# Side-chain changes in a minibinder against NosL

The target is the accessory protein NosL from Mycobacteriaceae.

Target sequence: MSIVNVPPFPPGTRSDRRGDPMACFGTRWVRPSTALVTVGGELDAANARQFAEYAMGHISRSKELILDLQSVQFFAVSCVPALHNLNMRCAREGVGWALVPSPAVLRVLRICDPDEQLPTAPTIKTALSWLRNGFSSSGSYRSIATNAIFAV

Starting binder: PETVREIWDKGVKKLKLEDKLTPQIKKNVERMLNGLEDFLKSKLGKKSAKSLKKHYGADDLSDSKMAIVLVLIVEIGVPFEEAIKVIRK

The predicted pose of the binder on its target:
């Protein structure tokens, strides 16, 4: 029996060779209906569709979803629509969710999500606490995102 | 109308940033700009740009100019007032 069989991210490889995997994706089910979706590496136009499909692929099985982007080293504007699509899908299907950004993700969201519409948490622990308290709504609780904005 | 790349190039020249653009910064900026024009043409991008300009009191700027002001701040660390002053012109 396996709880979650998530392959590990590549061992911190920063090789920027053409054709190498830019990003790695994994999923751990921390509870039967709570997905922890982890992304590492670099996200840009070349893999934006793969990122969107992977993240949204867990929604139908989830009551709660955490998108862990803490290991994302580069995040381009072309990947922002995936986050908003995830937000819309989660709202439509009643899935509580949060994302946990790296510095690379956060700086892009300051440009592209200035009204803090995305449910951004500073840590996985905070995201879990947030979801346990039923704060799954799109933008109804903004204390975490406010801290991200004040860094400008 | 000016593209995001044209606005970026002018901003770099006006702020004399050419010597401060390391190869890694140049690569990161290219990857950022590559998707930015298409993003700003989208429904989501237009909404975001409108909110951005309202947030920073910069409704006089085009969407592309506002986005480049923030790229200068985020990628290079240009102070906000300096970036907006240069890009407005």
């Amino acid at each position: 029996m396996s709880i979650v069989n998530v392959p590990p991210f590549p061992p911190g490889t920063r090789s920027d060779r053409r054709g190498d995997p830019m990003a790695c994706f994994g999923t751990r089910w921390v509870r039967p209906s709570t997905a922890l979706v982890t992304v590492g590496g670099e996200l840009d136009a070349a893999n934006a569709r793969q990122f969107a499909e992977y993240a949204m692929g867990h929604i139908s099985r989830s009551k709660e979803l955490i998108l862990d982007l803490q290991s994302v080293q580069f995040f381009a504007v072309s990947c922002v629509p995936a986050l908003h699509n995830l937000n819309m899908r989660c709202a439509r299907e009643g899935v509580g969710w949060a994302l946990v950004p790296s510095p690379a993700v956060l700086r892009v969201l300051r440009i592209c999500d200035p009204d803090e519409q995305l449910p951004t948490a500073p840590t996985i622990k905070t995201a879990l606490s947030w979801l346990r308290n039923g704060f799954s709504s799109s933008g109804s609780y903004r204390s975490i995102a406010t801290n991200a904005i004040f860094a400008v | 109308p000016e593209t995001v790349r044209e606005i970026w190039d002018k901003g770099v020249k006006k702020l004399k940033l050419e010597d401060k653009l390391t190869p890694q910064i140049k690569k990161n900026v290219e990857r950022m700009l590559n998707g930015l024009e298409d993003f700003l043409k989208s429904k989501l991008g237009k909404k975001s740009a409108k909110s951005l300009k309202k947030h920073y009191g910069a409704d006089d700027l085009s969407d592309s100019k506002m986005a480049i002001v923030l790229v200068l701040i985020v990628e290079i660390g240009v102070p906000f007032e300096e970036a907006i002053k240069v890009i407005r012109k």

All structures and binding outcomes here are computed, and none has been measured.

## L52M

Binder L52, in helix 4, rests against target P114. Would L52M make binding worse or better?

Far better, by prediction, and this variant becomes the parent sequence. M52 contacts target I111 and C112, while binder Y56, L70 and V74 also gain contacts. The flexible methionine may let the neighbouring helices settle closer to NosL.

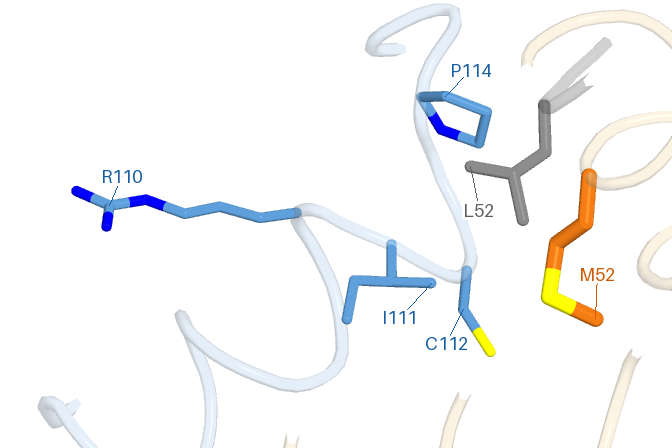
L52M near target I111, C112 and P114, with the old side chain gray, the new one orange and target residues blue. In every panel, a dashed line is a polar contact in that particular model; the text follows the consensus of the predictions, so the two can differ.

## M32Q

Binder M32, in helix 2, lies against target A76 and V77. Should we consider M32Q a downgrade?

No, it is a large predicted upgrade and is carried forward. Q32 touches target F74 and A76 and hydrogen-bonds to the V77 backbone. The pose shifts, bringing binder N34 against target D44. The amide probably satisfies a backbone group that methionine could only cover.

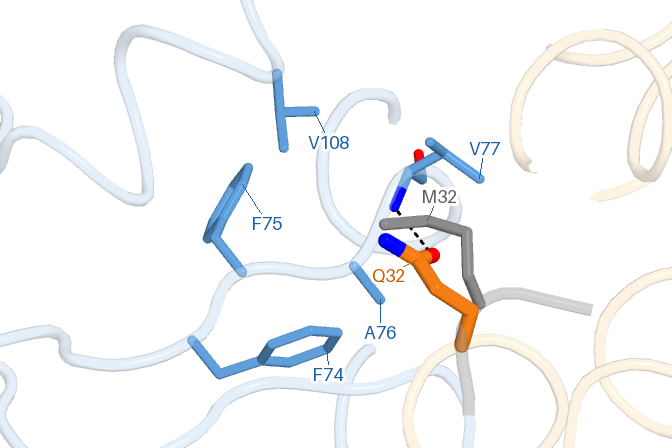
M32Q beside target F74, F75, A76 and V77.

## L44E, H55N and Y56Q

In binder helix 4, L44 touches target P81, H55 touches P114, and Y56 hydrogen-bonds to the I111 backbone. Would you expect L44E, H55N and Y56Q together to destabilise the complex?

No, predicted stability stays about the same, and the parent sequence stands. E44 and Q56 find no lasting partner, N55 grazes target F150, and the pose shifts. The contacts do not explain why these losses cost so little.

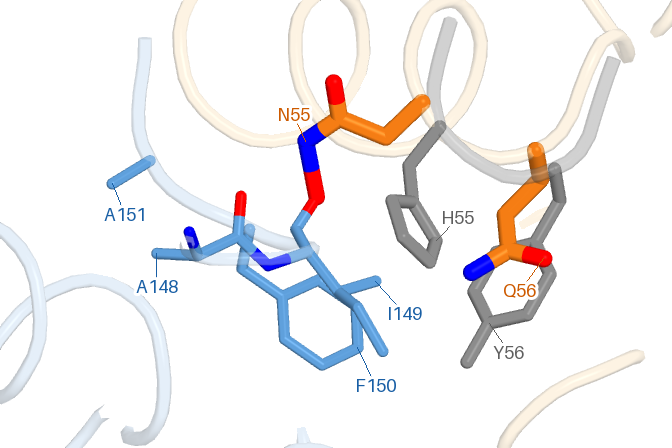
H55N and Y56Q near target A148 to A151, with the old binder laid onto the new pose.

## Q32R

Binder Q32 touches target F74 and A76 and bonds to the V77 backbone. Does Q32R give a better or a worse binder?

A far worse one, as modelled. R32 keeps target F74 but bonds to the F75 backbone instead, and binder N34 and F39 lose contacts with target D44 and A45. Arginine may be too long for this spot, and its side chain cannot accept a hydrogen bond as glutamine's can.

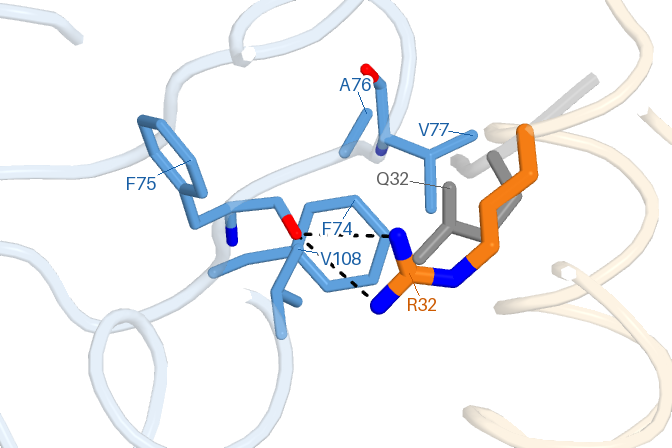
Q32R beside target F74, F75, A76 and V77.

## Y56F

Binder Y56 hydrogen-bonds to the backbone of target I111. Would removing its hydroxyl with Y56F make binding worse or better?

Neither, by prediction, and the change is set aside. F56 only brushes target I111, and binder F39 and L44 lose touch with target P81. The hydroxyl's bond seems dispensable, as the variant containing Y56Q also suggests.

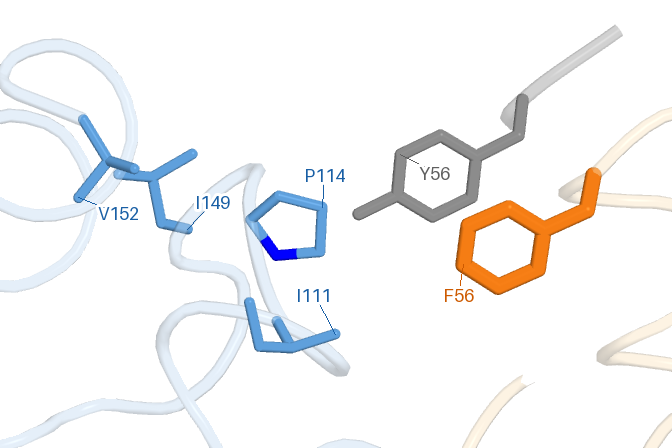
Y56F near target I111 and P114.

## E75Q

Binder E75, in helix 5, forms a salt bridge with target R107. Is E75Q a downgrade from the parent sequence?

Yes, a large predicted downgrade. Q75 makes only glancing contact with target F74, and the backbone of binder V74 loses its hydrogen bond to target R107. Since glutamine is nearly the same size as glutamate, the missing charge is the likely cause.

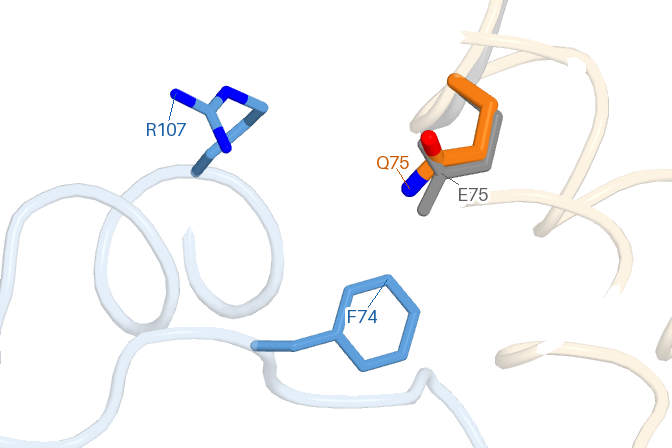
E75Q with target F74 and R107.

## E75W

Binder E75 thus remains paired with target R107. Would you expect E75W to destabilise the complex?

Yes, the complex is predicted to be much less stable. W75 leans on target F74, the pose shifts, and binder N34 lets go of target D44. Aromatic contact apparently cannot replace the charge pair that both neutral replacements give up.

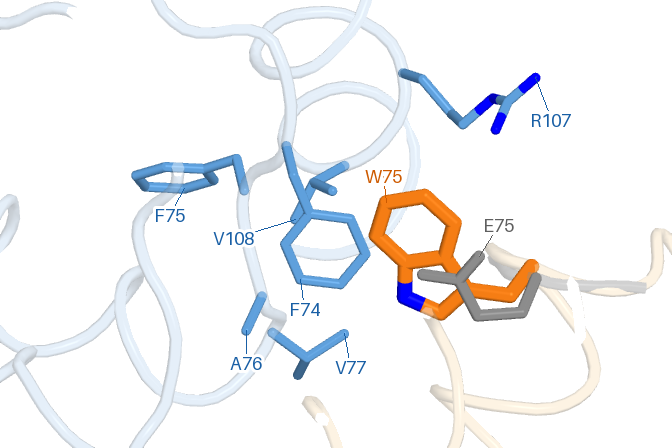
E75W near target F74 and R107, with the old binder laid onto the new pose.

## L44D, S48L and M52L

Along binder helix 4, L44 and S48 meet target P81, while M52 meets C112. Do L44D, S48L and M52L make a better or a worse binder?

A better one, as computed, and it becomes the parent sequence. Binder D44 keeps target P81 and hydrogen-bonds to N85, L48 covers V80 and P81, and L52 spans C112 and P114. Binder Q32 adds a bond to the target F75 backbone. The new polar bonds and broader hydrophobic cover may both help, though this variant cannot separate them. Leucine's return suggests that the best residue at 52 may depend on its neighbours.

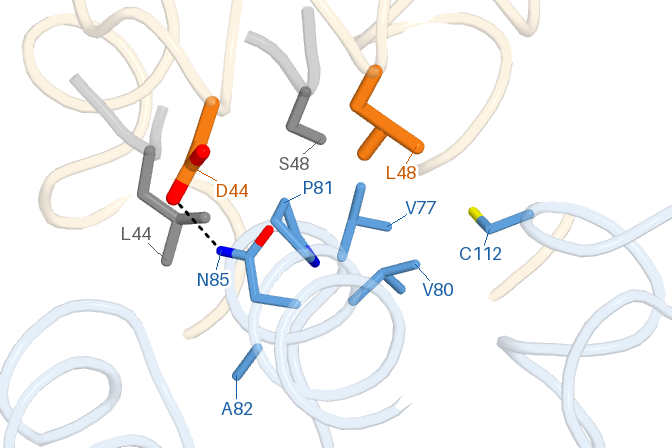
L44D and S48L near target V80, P81 and N85.

## D44L, L52A and V74W

Binder D44 contacts target P81 and N85, L52 contacts C112 and P114, and V74, in helix 5, contacts V108. Would D44L, L52A and V74W make binding worse or better?

Far worse, by prediction. Binder W74 spreads across target V77, R107, V108 and I111, but L44 loses the N85 bond and A52 scarcely reaches I111. Binder Q32, H55 and Y56 lose hydrogen bonds too. The bulky ring may unsettle the fit while alanine leaves a gap, but no single change can take the blame.

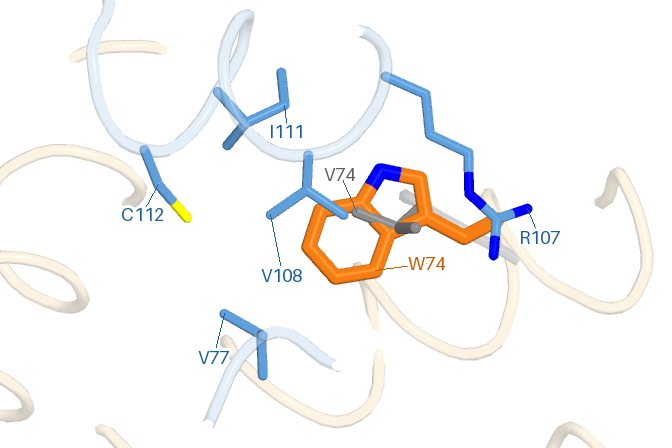
V74W among target V77, R107, V108 and I111.

## N28Y

Binder N28, in helix 2, sits against target F74. Should N28Y count as a downgrade?

No, it is essentially a lateral move in the predictions, and N28 stays. Y28 touches the same phenylalanine and gains no other partner, which may be why the larger ring adds nothing.

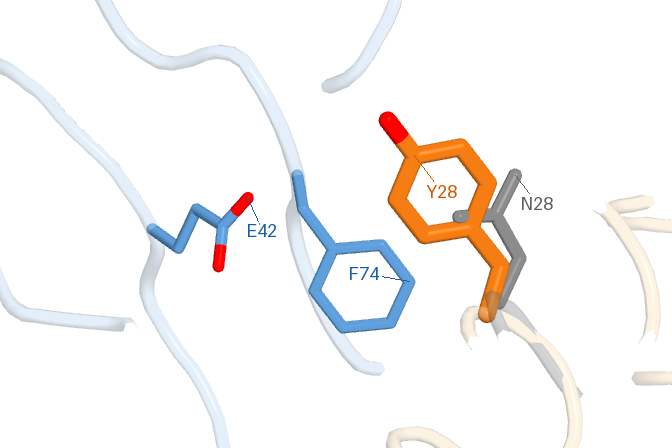
N28Y beside target E42 and F74.

## N34M

Binder N34, in a loop, now only skims target A45. Would you expect N34M to destabilise the complex?

No, modelled stability is about the same, and the parent sequence stands. M34 lies against target D44, whose charged side chain probably offers methionine little hydrophobic reward.

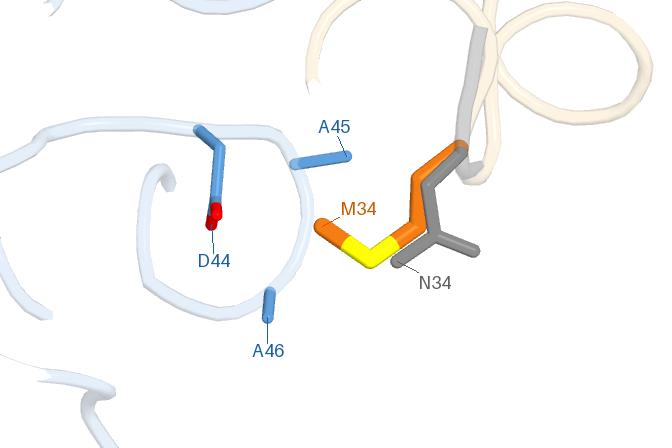
N34M near target D44, A45 and A46.

## L48Y

Binder L48 covers target V80 and P81. Does L48Y give a better or a worse binder?

A worse one, as computed. Y48 touches the same pair, but binder D44 slips off target P81, L70 leaves V77, and Q32 loses its bond to F75. The ring may be too bulky for the rest of the interface to seat well.

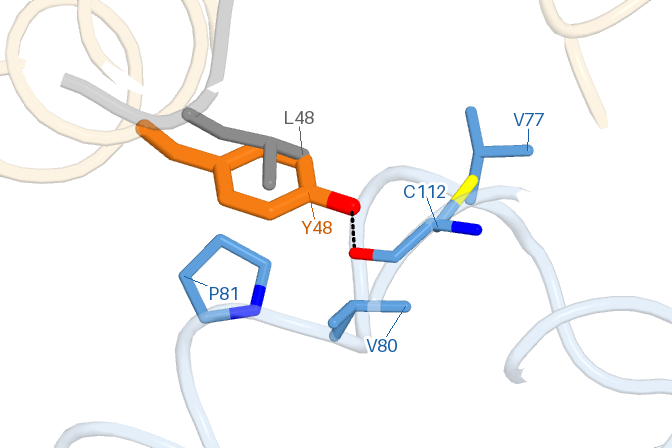
L48Y against target V80 and P81.

## D44L

Binder D44 touches target P81 and hydrogen-bonds to N85. Would D44L alone make binding worse or better?

Worse, by prediction. L44 contacts target P81 and F150 but cannot bond to N85. This isolated change suggests that the bond is useful. Charge alone may not suffice, since binder E44 found no partner in the earlier combined variant.

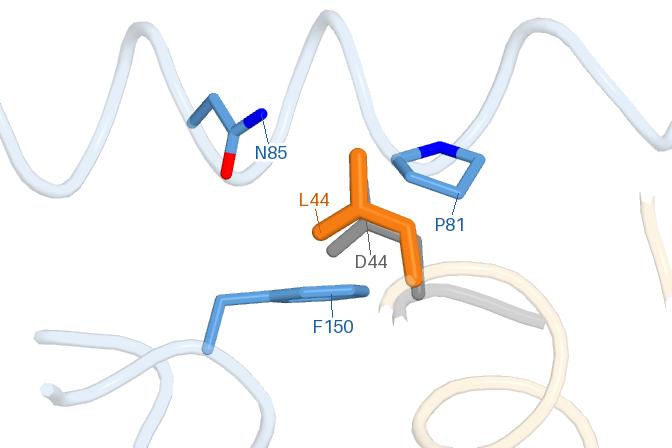
D44L near target P81, N85 and F150.

## Q32E, K47N and V71I

Binder Q32 bonds to the backbone of target F75 and V77. Binder K47, in helix 4, grazes target M88, and V71, in helix 5, has no regular partner on NosL. Are Q32E, K47N and V71I together a downgrade?

No, they are a predicted sideways step and are not kept. E32 retains the bond to target V77 and touches F74 and A76, while N47 and I71 make no lasting contact. Glutamate probably preserves glutamine's reach and its ability to accept a hydrogen bond.

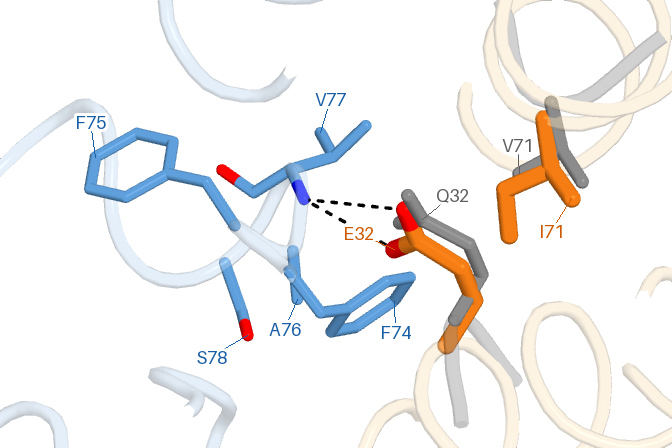
Q32E and V71I with target F74 to S78.

## N34E

Binder N34 still makes faint contact with target A45. Would you expect N34E to destabilise the complex?

No, predicted stability is much the same, and N34 remains. E34 only brushes target R18 and A45. Together with N34M, this suggests a tolerant position at the rim.

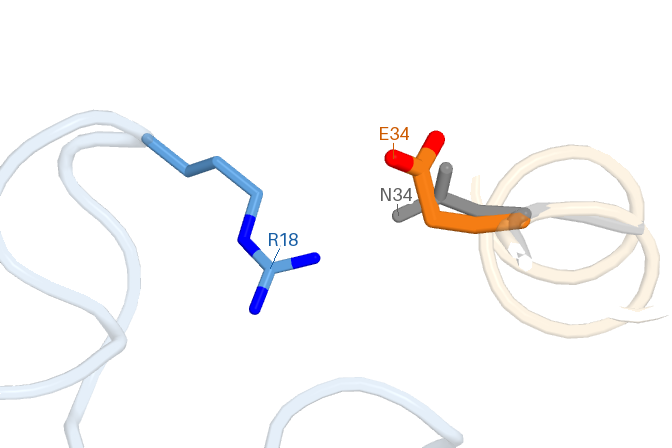
N34E near target R18.

## Q32M, F39E and L48I

Binder Q32 bonds to the target backbone, F39 in helix 3 rests on target S78 and P81, and L48 covers V80 and P81. Do Q32M, F39E and L48I make a better or a worse binder?

A worse one, as modelled. M32 touches target F74, A76 and V77 without hydrogen bonds, E39 places a charge against S78 and P81, and I48 trades V80 for H84. Losing the backbone bonds fits the earlier results at position 32, though all three changes may contribute.

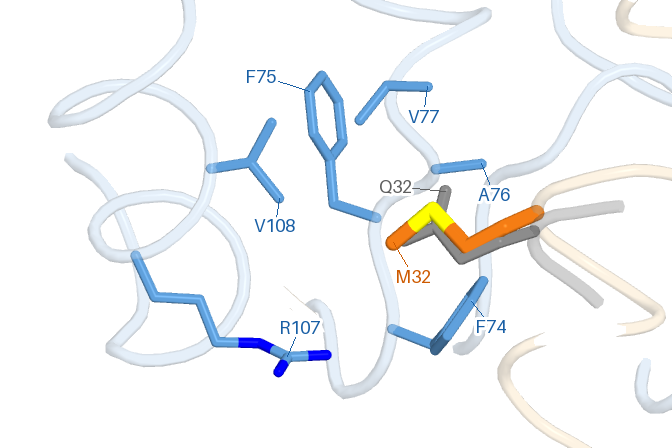
Q32M beside target F74, F75, A76 and V77.

## What NosL wants from a binder

The best design overall carries M32Q, L44D and S48L, with position 52 back at leucine. It is predicted to bind far better than the start, through a confidently modelled interface.

Final binder: PETVREIWDKGVKKLKLEDKLTPQIKKNVERQLNGLEDFLKSKDGKKLAKSLKKHYGADDLSDSKMAIVLVLIVEIGVPFEEAIKVIRK

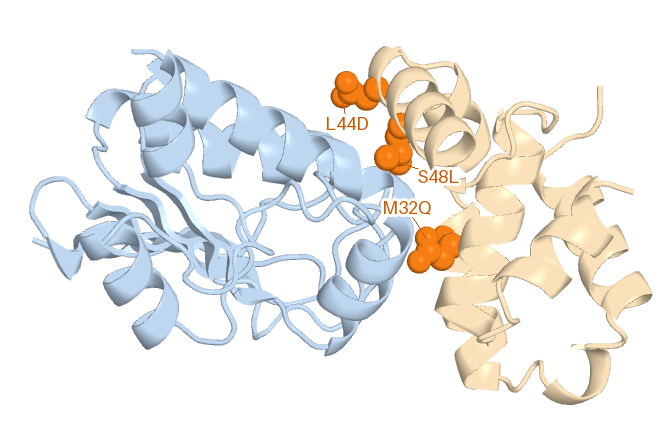
The final complex, with the target pale blue, the binder pale orange and side chains that differ from the start as orange spheres.

The predictions favor a hydrogen-bond acceptor of glutamine's length at binder position 32, facing the target V77 backbone, with binder N28 and R31 against target F74 and R31 paired with target E42. Along helix 4, they favor aspartate at 44 for target N85, leucine at 48 over V80 and P81, and leucine or methionine at 52 near C112. Binder F39, L70, I73 and V74 supply further hydrophobic contact. Glutamate is preferred at 75, although its salt bridge with target R107 does not appear in the final model.

Binder positions 28, 34 and 56 tolerate the replacements tried. The predictions argue against arginine or methionine at 32, leucine at 44, tyrosine at 48 and loss of the charge at 75. Glutamate at 39, alanine at 52 and tryptophan at 74 also call for caution, though they appear only in combined variants.